# Reading the interface of a minibinder for a cyclase/dehydrase

The target is a cyclase/dehydrase superfamily protein from Gammaproteobacteria.

Target sequence: MFDLVNDVASYPLFLKWCKSSKVLSETQDSMTAELEVAWKVLHKVFSTKNQLAAGESIKLELLEGPFKSMTGEWRFKHLREDACKITMEVDFEFKSSVSNFVFSAIFSQICGSLMDCFIKRADEVYG

Starting binder: SEDDDERARRRAEENLALLRRMWEEDLDEDEDDEIEAYMIREDGEYVLILIKRNVRHPGEFSEVVMRLRPDGSVRAASFHAVGYRRRPRQ

Computed backbone of the complex, before any changes:
């Protein structure tokens, strides 16, 4: 699961809201990327910085985008049998001049689909 | 004033109904997911809480919390999700 979530370049292949992606830089424990999000009336480009703890977590923060701030974290825990527990947390604040409720609601739908999309993709790639 | 607070409350209730409806539209018909929606007041703000939870596996869920400004726009939001994947092939 970690490697799948960290493969940002492949996002447009299976995330319908992701029109394009570009890895801008990458090191052993960090990555910066640009994502073009297009879903319903939402069409925005986001830039993120990801901090990687291989096989364990991906922490992300917004570099450029429509938010005052955004941070997130994926965590992956191997269970003793044939299962993996995945957790995702995202926190964001909105600028008063750019935020409205419909935009926020659409963004929440995108976040709400992420877990299922990645689990389904894992079945396609590893199954 | 109390009139201003009542307008803010009404906007928050309308926003919760819209958010719930949007999440309900995205439900997978093959999954046993239920949506719960709540509005509370915390630290002088109306807060919307919406949870999509798998009825058969309640440890699998998605939750959004939205903290609203008086005009009904979102000041801050947090999102939490927990999911499980079985390993392919034993």

All structures and outcomes here come from computation, and no affinity has been measured.

## Variant 1

The binder's Phe79, in its fourth strand, pairs its backbone with target Val90 and rests against Met88 and Cys111. Gln90, in a binder loop, has no stable partner. What comes of tryptophan in place of Phe79 and aspartate in place of Gln90?

Result: The pair is predicted to be neutral. Trp79 adds packing against target Val90 and Leu114 and a hydrogen bond to the Cys111 backbone, while Asp90 stays free. Lost contacts with target Glu93 may offset these additions.

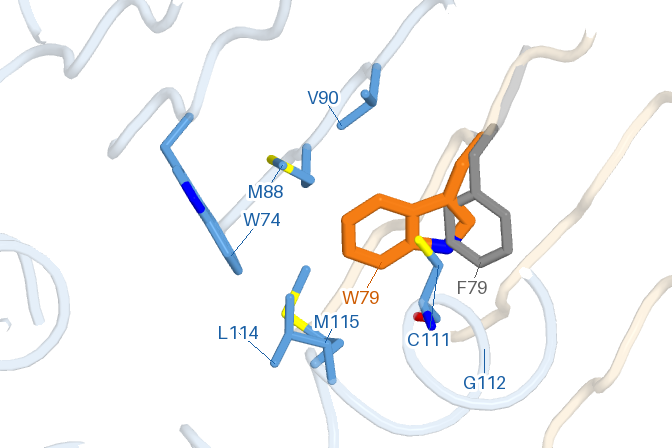
Tryptophan (orange) in place of Phe79 (gray), with target residues in blue, including Met88, Val90, Cys111 and Leu114. Dashes in these pictures mark polar contacts in a single prediction; only those that persist from model to model count as bonds in the text.

## Variant 2

On the same binder strand, His80 leans on target Glu89. How does asparagine in place of His80 fare?

Result: Predicted binding is essentially unchanged. Asn80 only grazes target Met88 and Glu89, so the histidine's contact seems dispensable.

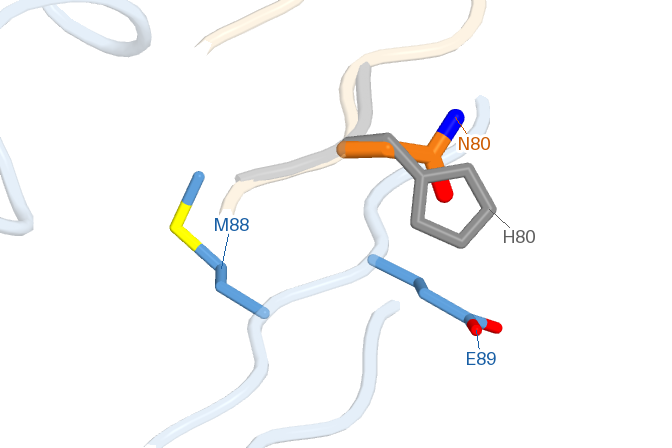
Asparagine in place of His80, beside target Met88 and Glu89.

## Variant 3

Farther along that strand, the binder's Tyr84 lies against target Leu79 and Lys85. What does aspartate in place of Tyr84 do?

Result: The substitution is predicted to be deleterious, and the starting design remains the current lead. Asp84 loses both contacts and merely brushes target Cys84, Ile86 and Ile119. A short carboxylate probably cannot replace a ring that covers leucine and the hydrocarbon stem of lysine.

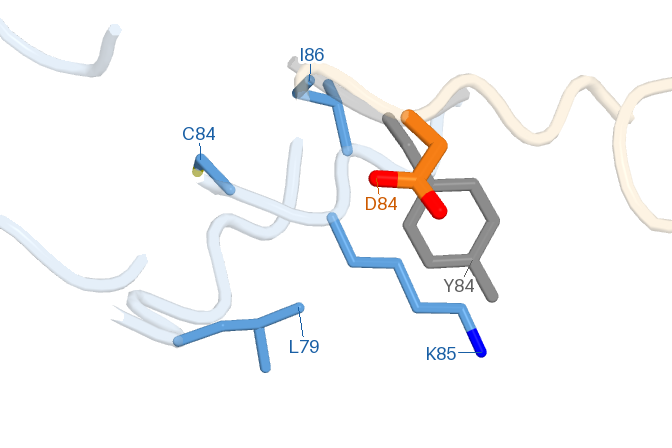
Aspartate in place of Tyr84, near target Leu79, Cys84, Lys85 and Ile86.

## Variant 4

From a binder loop, Arg69 hydrogen-bonds to the backbone of target Phe94 and touches Ser96. What follows from methionine in place of Arg69?

Result: Methionine is predicted to be tolerated. It makes no lasting target contact, which suggests that the arginine's hydrogen bond contributes little.

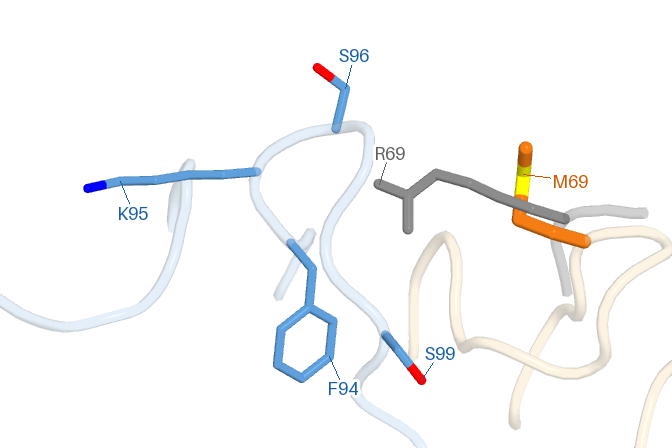
Methionine in place of Arg69, near target Phe94 and Ser96.

## Variant 5

Ala77 and Ala81, in the binder's fourth strand, make backbone hydrogen bonds and side-chain contacts with target Phe92 and Met88, respectively. What happens with phenylalanine in place of Ala77 and leucine in place of Ala81?

Result: Together they are predicted to be neutral. Both keep their backbone bonds; Phe77 also reaches target Phe94, Phe107, Ser108 and Cys111, and Leu81 reaches Leu114 and Met115. The contacts do not explain why so much extra packing brings no gain.

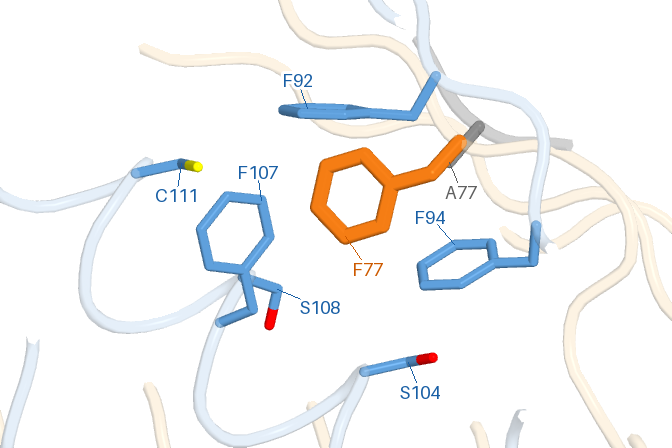
Phenylalanine in place of Ala77, among target Phe92, Phe94, Phe107, Ser108 and Cys111.

## Variant 6

The current lead retains Arg69 and its contacts with target Phe94 and Ser96. How does leucine in place of Arg69 compare?

Result: The variant is predicted to bind about as well. Leu69 gives up the hydrogen bond and settles against target Ser97, an exchange of apparently minor contacts.

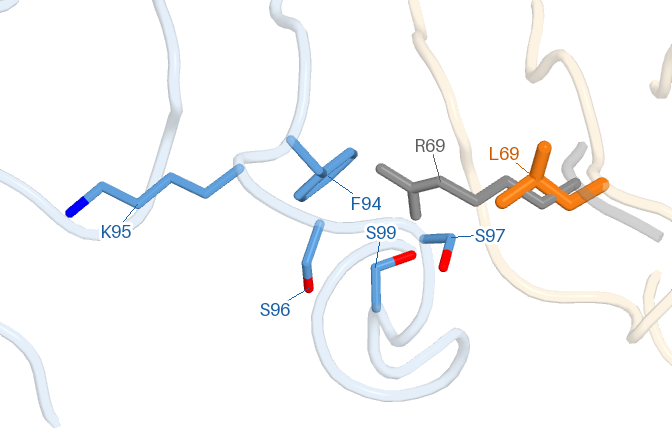
Leucine in place of Arg69, near target Phe94, Ser96 and Ser97.

## Variant 7

Leu19, in the binder's first helix, touches target Phe101 and Ala105, while Arg69 meets target Phe94 and Ser96. What is the effect of isoleucine in place of Leu19 with tyrosine in place of Arg69?

Result: The combination is predicted to impair binding. Ile19 keeps only Ala105, and Tyr69 scarcely reaches Phe101. The binder shifts: its Trp23 loses a hydrogen bond to target Ser108, its Met66 leaves target Phe101 and Ser104, and its Asp71 approaches the like-charged target Glu93. A disturbed fit against the target helix is a plausible cause, though neither substitution can be singled out.

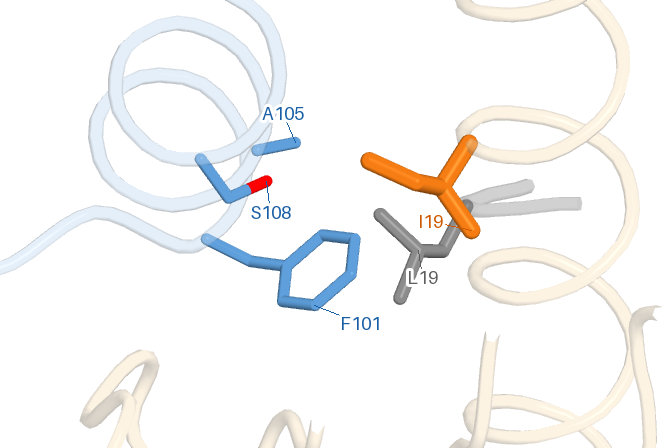
Isoleucine in place of Leu19, facing target Phe101, Ala105 and Ser108.

## Variant 8

Ser78, in the binder's fourth strand, makes only glancing contact with target Val90 and Asp91. What does threonine in place of Ser78 bring?

Result: The substitution is predicted to be neutral. Thr78 hydrogen-bonds to Asp91, but such a bond may gain little over one to water. Elsewhere, one salt bridge forms and another breaks.

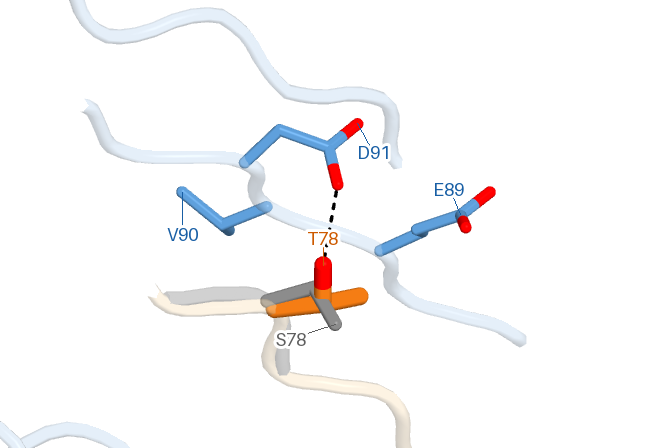
Threonine in place of Ser78, beside target Glu89, Val90 and Asp91.

## Variant 9

Leu18, in the binder's first helix, sits against target Phe101. How does the interface respond to aspartate in place of Leu18?

Result: Aspartate is predicted to be tolerated. It hardly meets Phe101, and the binder's Leu68 also loses touch with that ring. Other binder residues still cover Phe101, which may make Leu18 expendable.

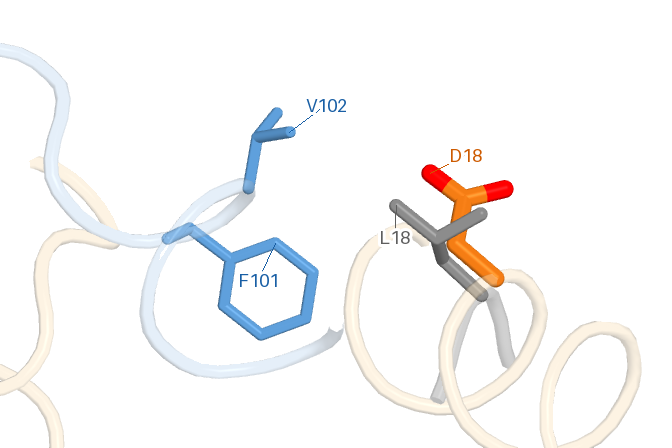
Aspartate in place of Leu18, near target Phe101 and Val102.

## Variant 10

The binder's Phe79 contacts target Met88, Val90 and Cys111, while Pro88, in a binder loop, has no regular partner. What about tyrosine in place of Phe79 and glycine in place of Pro88?

Result: Predicted binding stays about level. Tyr79 adds packing on target Val90 and Gly112 and a hydrogen bond to the Cys111 backbone; Gly88 remains unengaged. As with tryptophan, contacts with target Glu93 disappear, perhaps cancelling any benefit.

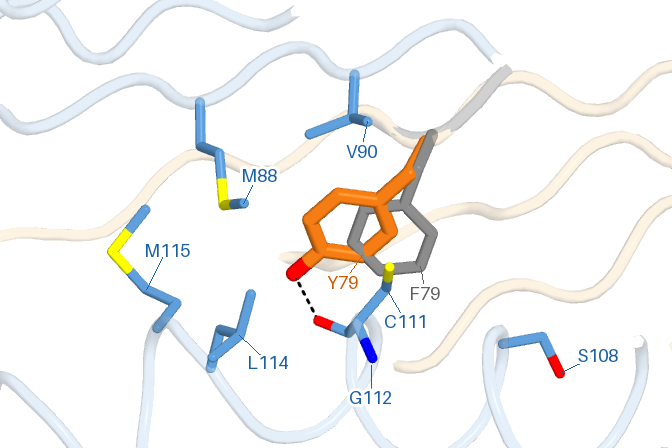
Tyrosine in place of Phe79, among target Met88, Val90, Cys111 and Gly112.

## Variant 11

Gly83, in the binder's fourth strand, pairs its backbone with target Ile86. What changes with methionine in place of Gly83?

Result: The substitution is predicted to be neutral. Met83 preserves the pairing and reaches Met115 and Ile119 on the target helix. There seems to be room for a hydrophobic side chain here, but contacts with target Glu93 and Ala122 are lost elsewhere.

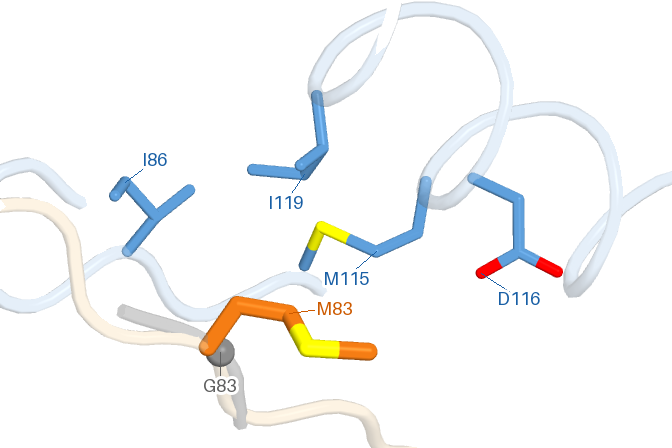
Methionine in place of Gly83, near target Ile86, Met115 and Ile119.

## Variant 12

The current lead still has Leu18 against target Phe101. How does lysine in place of Leu18 perform?

Result: Lysine is predicted to be tolerated. It keeps the Phe101 contact, probably through its hydrocarbon stem. Since either charge is accepted, this position seems undemanding.

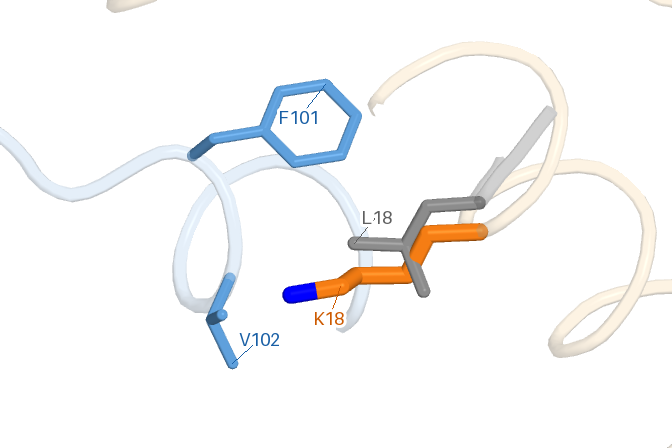
Lysine in place of Leu18, beside target Phe101 and Val102.

## Variant 13

The binder's Ala81 pairs with the backbone of target Met88 and touches its side chain. What does leucine in place of Ala81 do alone?

Result: This variant is predicted to bind more tightly and becomes the current lead. Leu81 keeps the Met88 contacts and adds target Met115, likely filling hydrophobic space between the target's strand and helix. The binder also gains a salt bridge from Asp28 to target Lys120 and a hydrogen bond from Ser78 to target Asp91, while losing contacts with target Glu93 and packing on Phe92. In variant 5, Phe77 apparently cancelled the leucine's benefit.

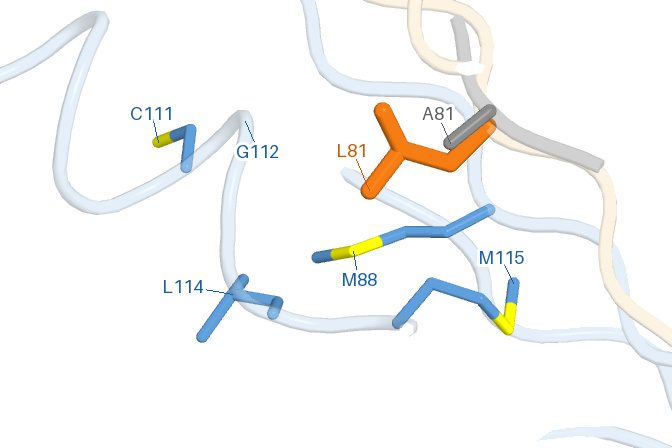
Leucine in place of Ala81, among target Met88, Gly112, Leu114 and Met115.

## Variant 14

With Leu81 carried forward, the binder's Arg69 still meets target Phe94 and Ser96. What happens with glutamate in place of Arg69?

Result: The charge reversal is predicted to be neutral. Glu69 finds no consistent partner, again suggesting that little depends on the arginine's contacts.

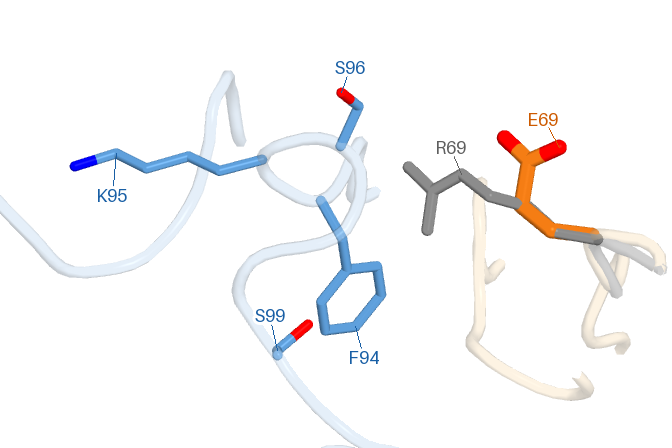
Glutamate in place of Arg69, near target Phe94, Lys95 and Ser96.

## Variant 15

At the end of the binder's fourth strand, Arg85 pairs with target Cys84, touches Met1 and Ala122, and forms a salt bridge with Asp123. How does histidine in place of Arg85 compare?

Result: Histidine is predicted to be tolerated. It keeps the pairing and packing and hydrogen-bonds to Asp123, so a salt bridge seems unnecessary here.

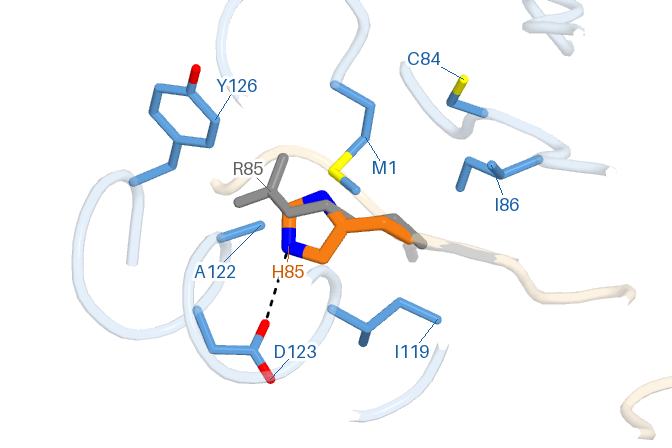
Histidine in place of Arg85, among target Met1, Cys84, Ala122 and Asp123.

## Variant 16

Glu29, in a binder loop, has no persistent target contact, whereas Arg69 reaches target Phe94 and Ser96. What comes of proline in place of Glu29 and asparagine in place of Arg69?

Result: The pair leaves predicted binding much the same. Neither new residue engages the target steadily, consistent with both positions being peripheral.

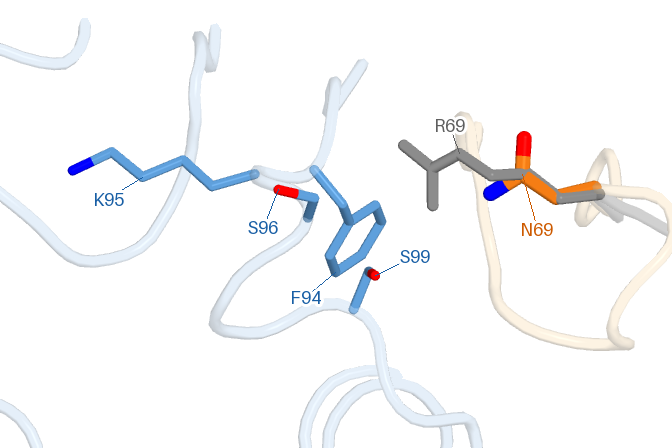
Asparagine in place of Arg69, near target Phe94, Ser96 and Ser99.

## Variant 17

The current lead keeps Glu29, along with Arg69 and its hydrogen bond to target Phe94. What does asparagine in place of Arg69 do by itself?

Result: It is predicted to be neutral, with Asn69 again lacking a stable partner. The previous pair therefore seems not to have hidden opposing effects.

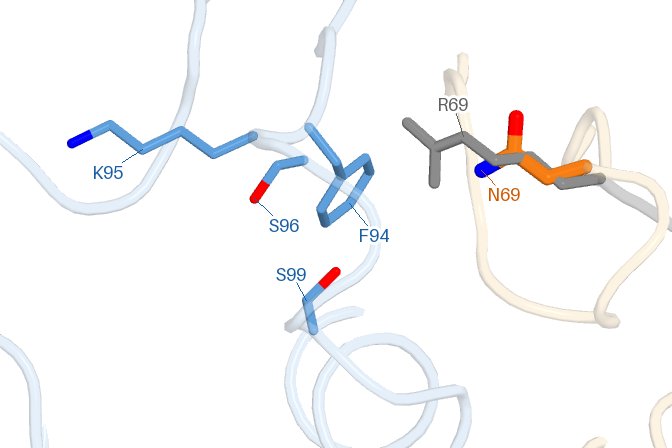
Asparagine in place of Arg69, near target Phe94, Lys95 and Ser96.

## Variant 18

In the current lead, Ser78 hydrogen-bonds to target Asp91, and Phe79 pairs with target Val90 while touching Val90, Phe92, Ser108 and Cys111. What is the effect of arginine in place of Ser78 and valine in place of Phe79?

Result: The pair is predicted to improve binding and becomes the current lead. Arg78 lies against Asp91 and forms a salt bridge with it. Val79 keeps the backbone pairing and the contacts with Ser108 and Cys111. The binder's Val64 now touches target Ser108, and its Asp26 bonds with target Lys40 and Gln109, although salt bridges to target Lys120 and Asp116 are lost. Charge pairing and a compact, strand-favoring valine may both help, but their contributions cannot be separated.

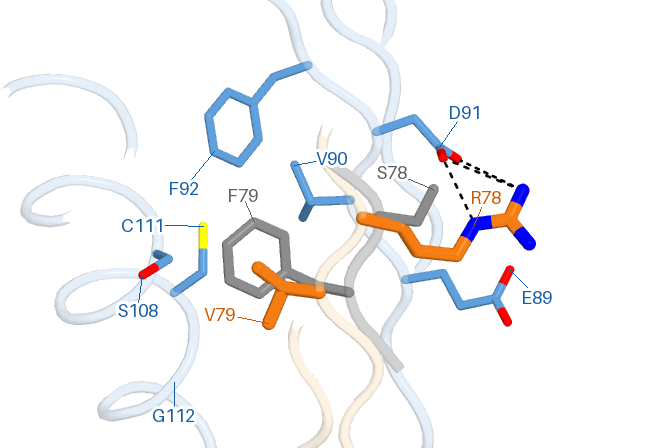
Arginine in place of Ser78 and valine in place of Phe79, near target Val90, Asp91, Ser108 and Cys111.

## The best design and its lessons

The best design carries Arg78, Val79 and Leu81. It is predicted to bind far better than the starting design, with a confidently modelled interface.

Final binder: SEDDDERARRRAEENLALLRRMWEEDLDEDEDDEIEAYMIREDGEYVLILIKRNVRHPGEFSEVVMRLRPDGSVRAARVHLVGYRRRPRQ

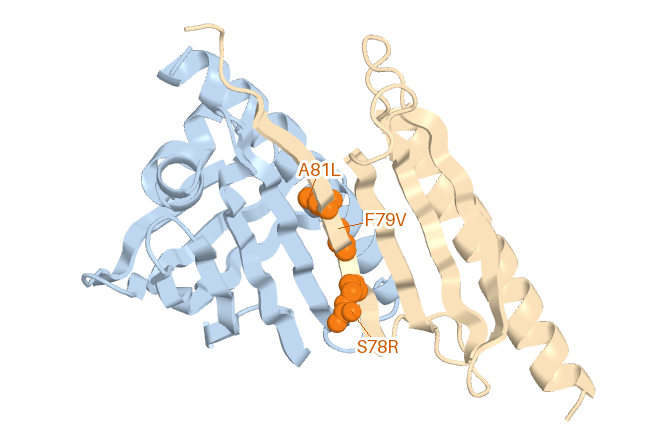
The whole final complex, with the target in pale blue, the binder in pale orange and the side chains that differ from the start as orange spheres.

The predictions favor a binder strand paired with the target's own, with binder residues 77, 79, 81, 83 and 85 bonding to the backbones of target Phe92, Val90, Met88, Ile86 and Cys84. Along it, they favor leucine at 81 to reach target Met88 and Met115, and tyrosine over aspartate at 84 to cover target Leu79 and Lys85. Arginine at 78, facing target Asp91, is favored in combination with a small hydrophobic valine at 79. Position 85 accepts either arginine or histidine as a partner for target Asp123.

The favored models also cover the target helix from Phe101 to Gln109, largely with the hydrophobic binder residues Leu19, Met22, Trp23, Leu48, Met66 and Val74. Binder positions 18 and 69 accept varied single substitutions.

The predictions argue against aspartate at 84 and against combining isoleucine at 19 with tyrosine at 69. They also give no reason to add bulk indiscriminately: variants with larger side chains at 77, 79 or 83 make more contacts without a predicted gain in binding.